# Side-chain replacements in a minibinder for a DUF7793 protein

The target is a DUF7793 domain-containing protein from a Flavobacteriales bacterium: MSFQPRSIATRIATITLVRPGFLEQRYHPGERIDLPGFAENKRARLELTQGMPCVMLSIIPRDMDFDMEVTAVDHFGPERGQDTLRALAVVVHDSMAEMVTKLFFTYFPTVFRTQVFNQETEARRWLEQQLAEMRQEAGELGP

The starting minibinder has 65 residues: SVMYLEELLETNPEIRKLFKNLRSYDDYLKFRKAVKKKAKEDGRLDGIEDVLRTVYEANILLSGI

Co-folded model of the target and the binder:
Amino acid sequence: MSFQPRSIATRIATITLVRPGFLEQRYHPGERIDLPGFAENKRARLELTQGMPCVMLSIIPRDMDFDMEVTAVDHFGPERGQDTLRALAVVVHDSMAEMVTKLFFTYFPTVFRTQVFNQETEARRWLEQQLAEMRQEAGELGP
Amino acid sequence: SVMYLEELLETNPEIRKLFKNLRSYDDYLKFRKAVKKKAKEDGRLDGIEDVLRTVYEANILLSGI
Repeated sequence: MSFQPRSIATRIATITLVRPGFLEQRYHPGERIDLPGFAENKRARLELTQGMPCVMLSIIPRDMDFDMEVTAVDHFGPERGQDTLRALAVVVHDSMAEMVTKLFFTYFPTVFRTQVFNQETEARRWLEQQLAEMRQEAGELGP
Repeated sequence: SVMYLEELLETNPEIRKLFKNLRSYDDYLKFRKAVKKKAKEDGRLDGIEDVLRTVYEANILLSGI
């Protein structure tokens, strides 16, 4: 009867369904971020969630390398409004990255809840609250 | 600094529009050029390259979630 966590490792991240409705996407330190890497991550998330509503913890290491061609497509288009994601917590380890990420969420509001953290434990606590609210809202749906 | 960028986004409609339309690397280069031009006019170039690099990186990460 106990839930068994499931993980899929992509080139750039390990993505874990920690428990029902709770995704963790932990980027691998030192890997080059590119479009094929993001596509692999998206496929892994879709396989793990199977269309279930979820919250996601995205953990960014200090030492990522970015492909200069990654932004050659519209990354903020329809994928930011995906139906299954209800809350996103982003953990960054640099204060400038934290401040800039907050600016993005100010000017690019999403249909899901967002927050930026510099500590994983705080991000997990916030997401547990969001998951509980999501489940309470689903149980409160009336005719 | 990031505070200066925040001020530009609040007060400069052209820079705000470029920020809200960041999609491709070419869009980023237009945004970067506009920010550096204004920062030079304002005498605020110190540290601006680090801020702009961070904008680029955050844009990528948030697009991939």

The site is largely hydrophobic. The binder's first two helices lie against a target helix bearing M96, V100, L103, F104 and Y107. Its fourth helix shares that surface and reaches on to target F38, F66, F76 and L88.

All structures and binding outcomes here are computed predictions, not laboratory measurements. Each mutant is made from and compared with the reference, meaning the best design so far.

## F19→R

Binder F19, in helix 2, rests against target F104, Y107 and F108. What's the binding verdict on F19→R?

Unfavourable: predicted binding is far weaker, and the mutant cannot be placed reliably on the target. Arginine probably suits this aromatic cluster poorly, bringing a charge where a nonpolar ring fitted.

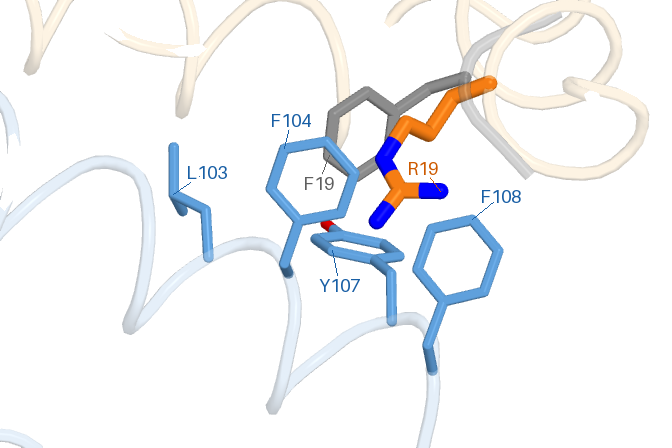
F19→R is overlaid on the reference pose near target F104, Y107 and F108, with the old side chain grey, the new one orange and target residues blue. Only one of the repeated predictions is pictured each time, with dashes for its possible hydrogen bonds; the discussion ignores those that don't recur across predictions.

## I60→L

Binder I60, in helix 4, touches target F38, F66, V70 and T71. Does I60→L favour binding or disfavour it?

Neither, the prediction suggests, so isoleucine stays. Leucine keeps target F38 and F66 and trades V70 and T71 for H75. A hydrophobic side chain of the same size apparently does an equivalent job.

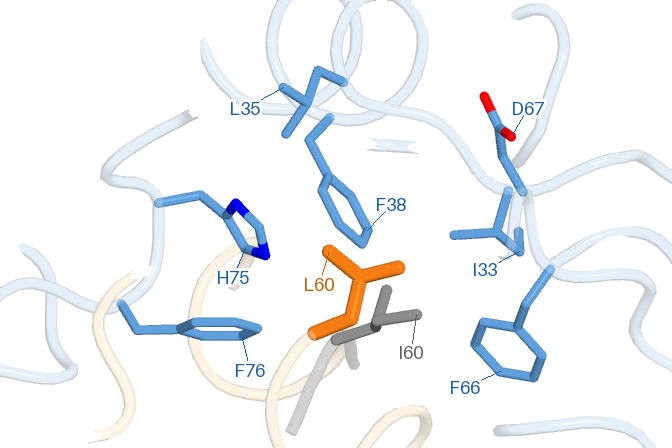
I60→L is shown with target F38, F66, H75 and F76.

## D50→E/T54→K/E57→M

Along binder helix 4, D50 touches target M96, T54 meets target M96, A97 and V100, and E57 lies against target F66. If we swap in D50→E/T54→K/E57→M, does the binder hold on any differently?

Yes, it is predicted to lose much of its hold. The new residues keep those partners, and K54 forms a salt bridge with target D94, but E50 brings a like charge near that same aspartate. Binder L22 and V55 also lose target F104. Repulsion and looser packing may outweigh the bridge, though no replacement is isolated.

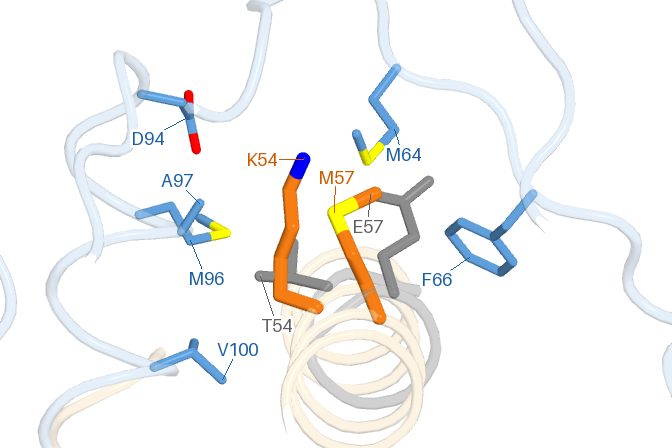
T54→K and E57→M appear with target F66, D94, M96 and V100.

## S24→T/S63→N/G64→W

Binder loop residue S24 grazes target T71. In helix 4, S63 brushes target F38, H75 and E79, while G64 just reaches target Q25, Y27, F38 and R45. Is binding gained or reduced with S24→T/S63→N/G64→W?

Sharply reduced in the prediction, with no dependable bound arrangement. Tryptophan may be too bulky for a glycine's place, but either other replacement could contribute.

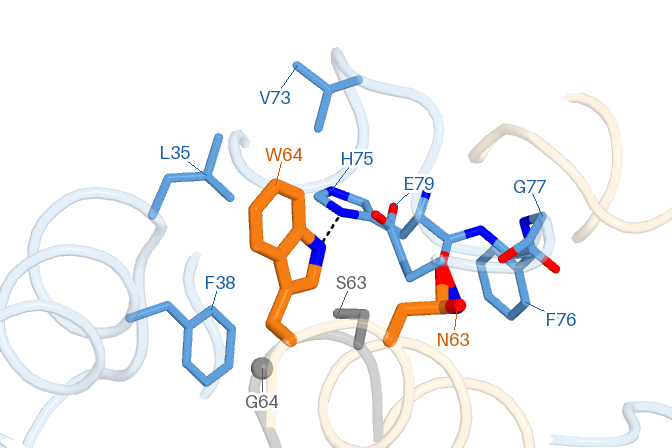
G64→W and S63→N are shown near target F38, H75, F76 and E79.

## L9→W

Binder L9, in helix 1, leans on target Y107. What's the binding verdict on L9→W?

Unfavourable: much weaker binding is expected, and the binder's position becomes uncertain. Both residues are hydrophobic, so the likely difficulty is fitting a broad, rigid indole into leucine's space.

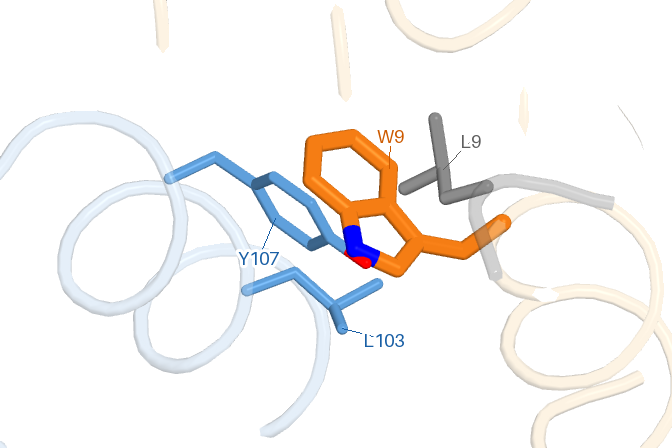
L9→W is overlaid on the reference pose beside target L103 and Y107.

## E6→Q/I60→N/G64→D

Binder E6, in helix 1, touches target L103. Binder I60 sits against target F38, F66, V70 and T71, while G64 makes only glancing contacts. Does E6→Q/I60→N/G64→D favour binding or disfavour it?

It strongly disfavours predicted binding, and no reliable complex emerges. Asparagine and aspartate may be costly to strip of water near the target's aromatic rings, but the three effects cannot be separated.

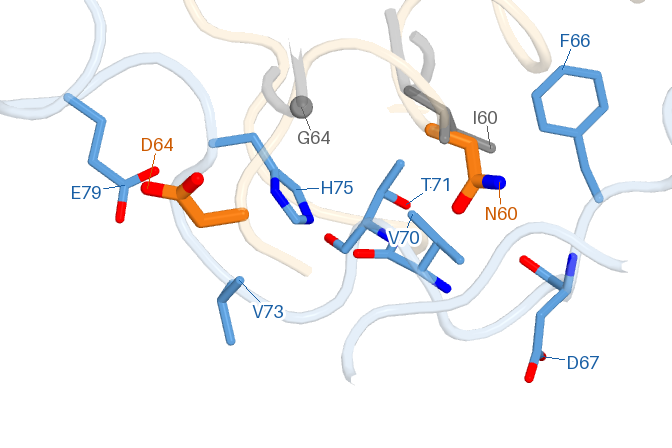
I60→N and G64→D are overlaid on the reference pose near target F66, V70, H75 and E79.

## I65→Q

I65, the binder's C-terminal residue, rests on target L88. If we swap in I65→Q, does the binder hold on any differently?

Yes, it is predicted to hold on better, and this mutant becomes the reference. Glutamine keeps the L88 contact, lies against target Y27 and hydrogen-bonds to target Q25, Y27 and S58. A backbone hydrogen bond also links it to target R45. Its amide, both donor and acceptor, probably satisfies polar groups on the target's strands that isoleucine cannot.

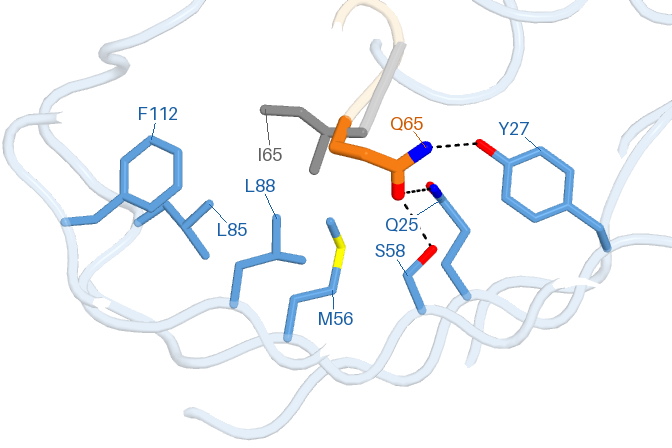
I65→Q is shown among target Q25, Y27, S58 and L88.

## Y25→E/Y28→F/I60→K

In this reference, binder Y25 in helix 3 touches target T71, and their backbones share a hydrogen bond. Binder Y28 has no lasting target contact, and binder I60 meets target F38, F66 and V70. Is binding gained or reduced with Y25→E/Y28→F/I60→K?

Greatly reduced, by prediction, with no trustworthy placement. Putting charges at two packing positions is a plausible cause, although this mutant alone cannot apportion the loss.

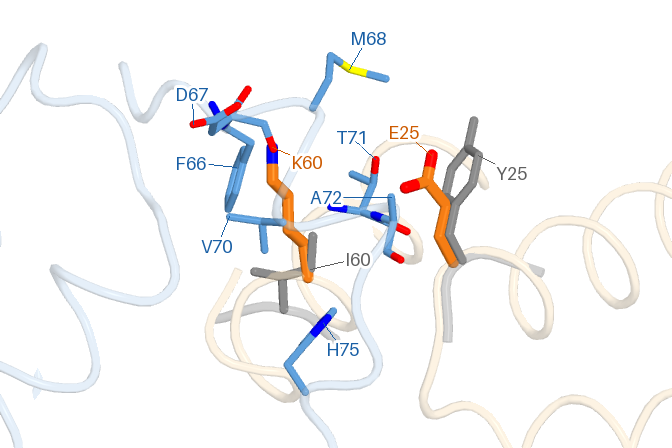
I60→K and Y25→E are overlaid on the reference pose near target F66, V70 and T71.

## I60→K

Here only binder I60 changes, beside target F38, F66 and V70. What's the binding verdict on I60→K?

Unfavourable: computed binding is far weaker, and the mutant finds no convincing position. With these neighbours in helix 4, lysine may be unable to replace the branched side chain's packing while keeping its charge in water.

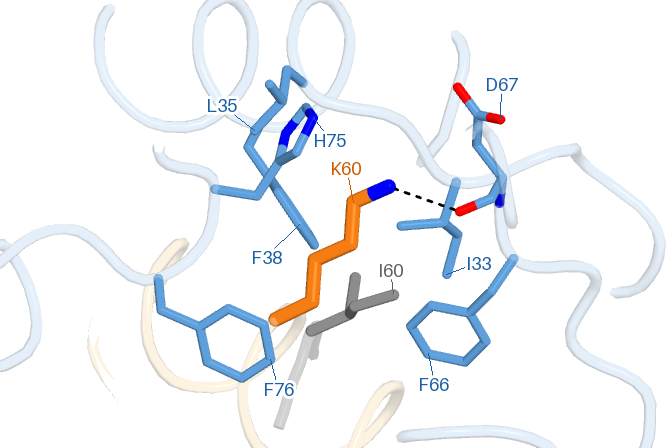
I60→K is shown with target F38, F66, H75 and F76.

## E6→K/F19→Y/L22→A

Binder E6 touches target L103, binder F19 nestles among target L103, F104, Y107 and F108, and binder loop residue L22 meets F104. Does E6→K/F19→Y/L22→A favour binding or disfavour it?

It heavily disfavours modelled binding, leaving the complex ill defined. A hydroxyl in the aromatic cluster, the gap left by shortening leucine and the charge reversal could each play a part.

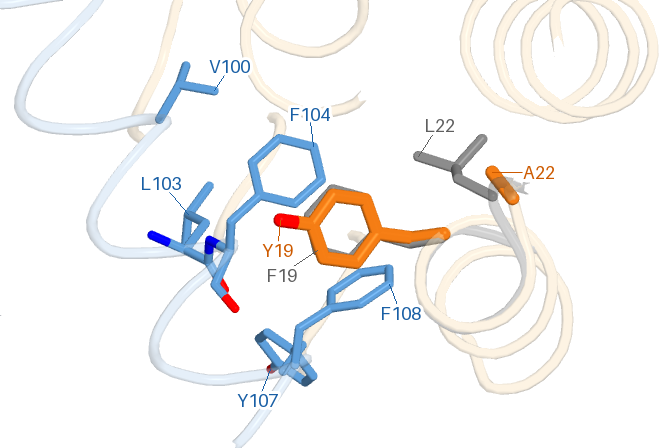
F19→Y and L22→A are overlaid on the reference pose beside target L103, F104, Y107 and F108.

## L22→Y/T54→F/Q65→T

Binder L22 touches target F104, binder T54 meets target M96, A97 and V100, and binder Q65 hydrogen-bonds to target Q25, Y27 and S58. If we swap in L22→Y/T54→F/Q65→T, does the binder hold on any differently?

Yes, its predicted hold is much poorer. Y22 has no stable target contact. F54 keeps threonine's partners and adds target D94, but binder D50 and V51 lose target M96. T65 touches target M56 and L88 and retains the backbone bond with R45, yet loses glutamine's other hydrogen bonds. Threonine is probably too short to make them, which may explain part of the decline.

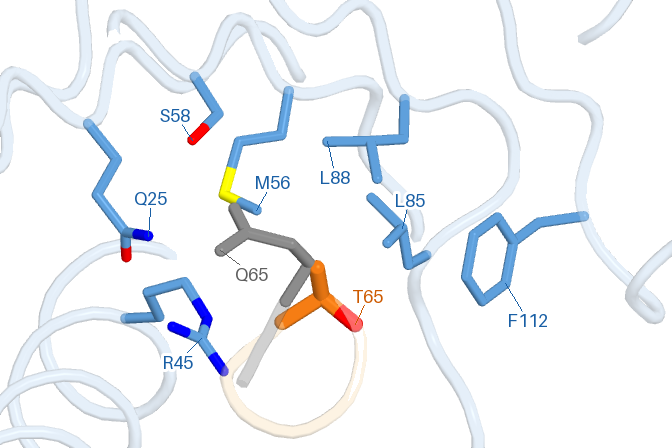
Q65→T is shown with target Q25, R45, M56, S58 and L88.

## L9→H/E10→D/L62→Y

Binder L9 lies against target L103 and Y107, and binder E10 skims Y107. In helix 4, L62 tucks against target T101, F104 and F105. Is binding gained or reduced with L9→H/E10→D/L62→Y?

Reduced by a wide margin in the prediction, with no secure binding geometry. Tyrosine may crowd the space around position 62, and histidine may be too polar at 9, but neither is tested alone.

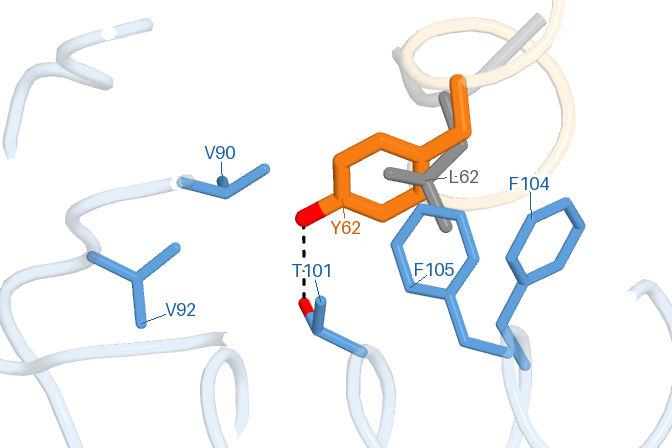
L62→Y appears among target V90, T101, F104 and F105.

## A58→V/N59→F/I60→K

In binder helix 4, A58 touches target F104, N59 meets target F76 and F104, and I60 rests on target F38, F66 and V70. What's the binding verdict on A58→V/N59→F/I60→K?

Favourable: stronger binding is predicted, and all three replacements join Q65 in the reference. V58 reaches target A97, V100 and T101 as well as F104, and F59 lies against F104. K60 keeps target F66 and V70 but leaves F38. Binder L62 exchanges target T101 for F76, and binder Q65 gains a backbone hydrogen bond with target R80.

Since I60→K alone is very damaging, its effect depends on its neighbours. Fuller hydrophobic packing at 58 and 59 may seat the helix in a way that accommodates lysine, though no single replacement can take the credit.

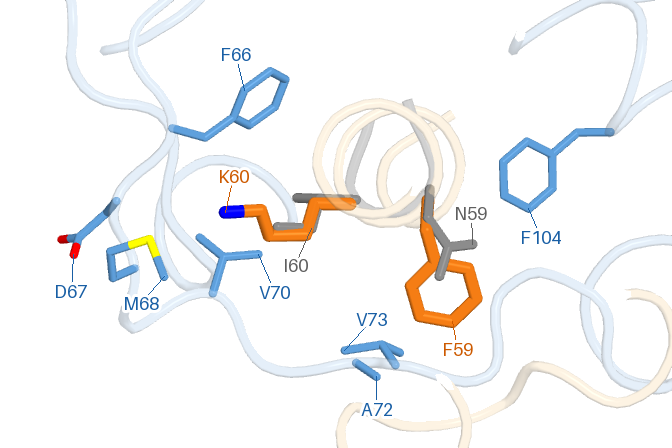
I60→K and N59→F are shown with target F66, V70, V73 and F104.

## L9→I/V55→I/E57→K

Binder L9 touches target L103 and Y107. In helix 4, V55 meets target V100 and F104, while E57 now only grazes target F66. Does L9→I/V55→I/E57→K favour binding or disfavour it?

It markedly disfavours computed binding. I55 keeps valine's partners and K57 settles against F66, but binder I9 and L5 both lose target L103. Binder V58 loses target A97, and binder G64 loses a backbone hydrogen bond with target R45. Small changes in shape may unsettle both helices, and the charge reversal could also matter.

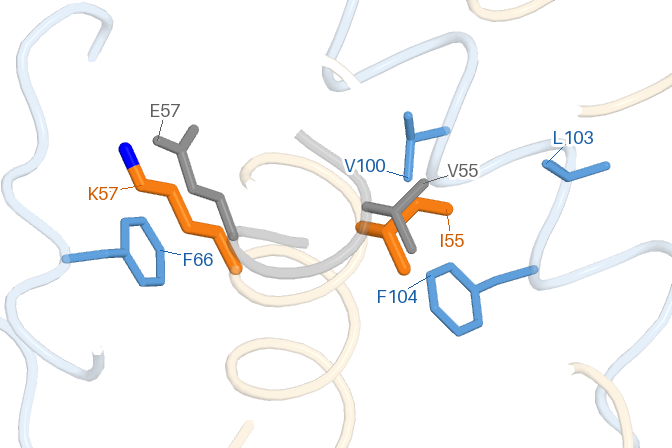
V55→I and E57→K appear with target F66, V100, L103 and F104.

## Y28→F

Binder Y28, in helix 3, makes no persistent contact with the target. If we swap in Y28→F, does the binder hold on any differently?

Yes, it is expected to lose a great deal of its hold. F28 makes no lasting contact either, but the binder shifts: K60 leaves target V70, L62 leaves target F76, and G64 loses its backbone bond with target R45. The tyrosine hydroxyl may support the binder's own shape, an inference these contacts cannot confirm.

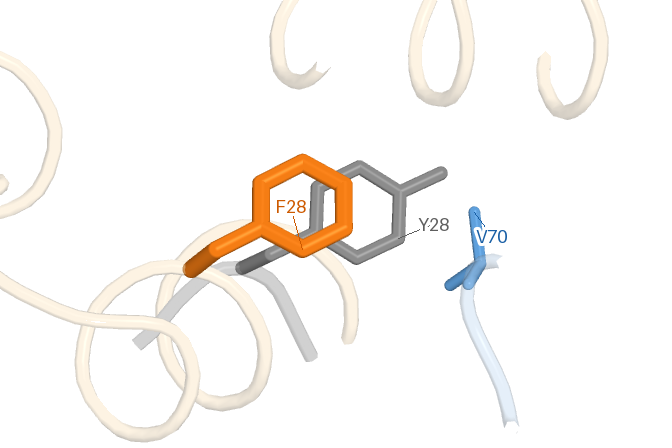
Y28→F is shown with target V70.

## Y25→E

In the current reference, binder Y25 has no stable target partner. Is binding gained or reduced with Y25→E?

Reduced, according to the prediction. E25 brushes target E69 and V70, and binder E57 gains contact with target F66. Repulsion from E69 is possible, but so faint a contact does not settle the cause.

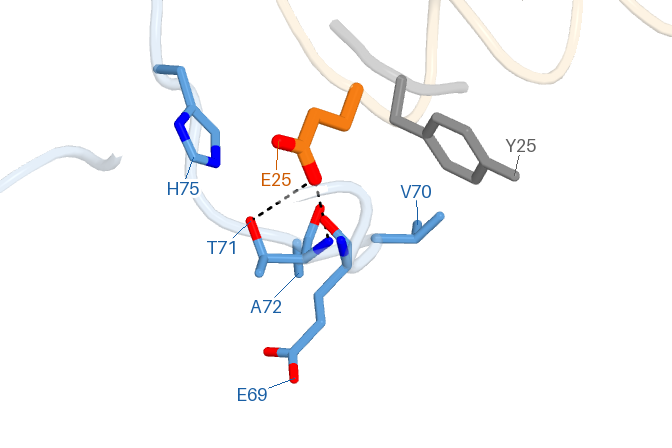
Y25→E is shown near target E69, V70 and T71.

## N12→D

Binder N12 sits in the loop between helices 1 and 2, away from the target. What's the binding verdict on N12→D?

Indifferent: no real change is predicted, and the reference stays. Binder G64 loses its backbone bond with target R45, while D12 remains clear of the interface, probably too distant for its charge to matter.

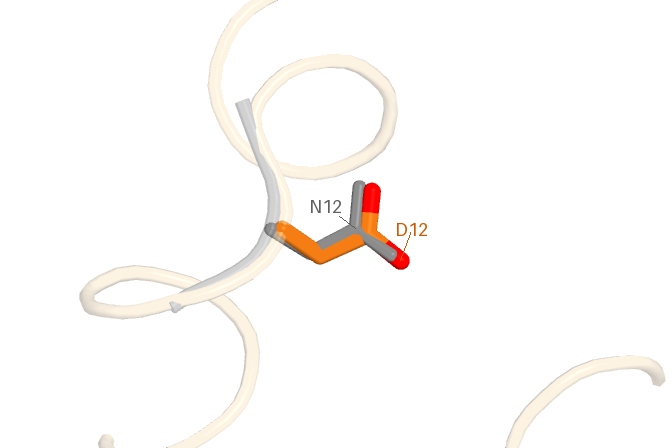
N12→D is shown with no target residue close enough to draw.

## The resulting design

The best design carries A58→V/N59→F/I60→K/I65→Q. It is predicted to bind far better than the start, with a confidently modelled interface.

Its sequence is: SVMYLEELLETNPEIRKLFKNLRSYDDYLKFRKAVKKKAKEDGRLDGIEDVLRTVYEVFKLLSGQ

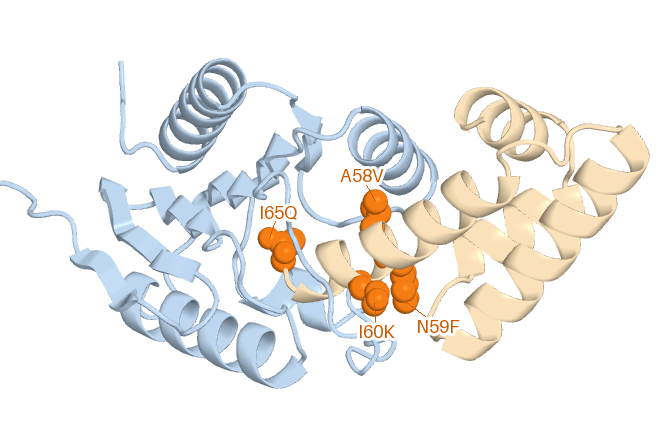
The whole final complex shows the target in pale blue, the binder in pale orange and the side chains changed from the start as orange spheres.

## What does this target want from a binder?

The predictions favour closely fitted hydrophobic side chains along target M96 to F108. Binder V2, L5, L9, F19 and L22 cover one part, and V51, T54, V55, V58, F59 and L62 another, with both groups converging on target F104. At binder position 65, they favour glutamine, whose amide reaches target Q25, Y27 and S58. Binder position 60, beside target F66, accepts isoleucine or leucine in the starting design, while lysine fares well only in the mutant that also has V58 and F59.

The predictions argue against arginine at binder position 19, tryptophan at 9, glutamate at 25 and phenylalanine at 28, even though the last two positions lack steady target contacts in the final design. Bulky replacements at binder 62 and 64, and shorter ones at 22 and 65, also look risky, though that evidence comes only from combined replacements.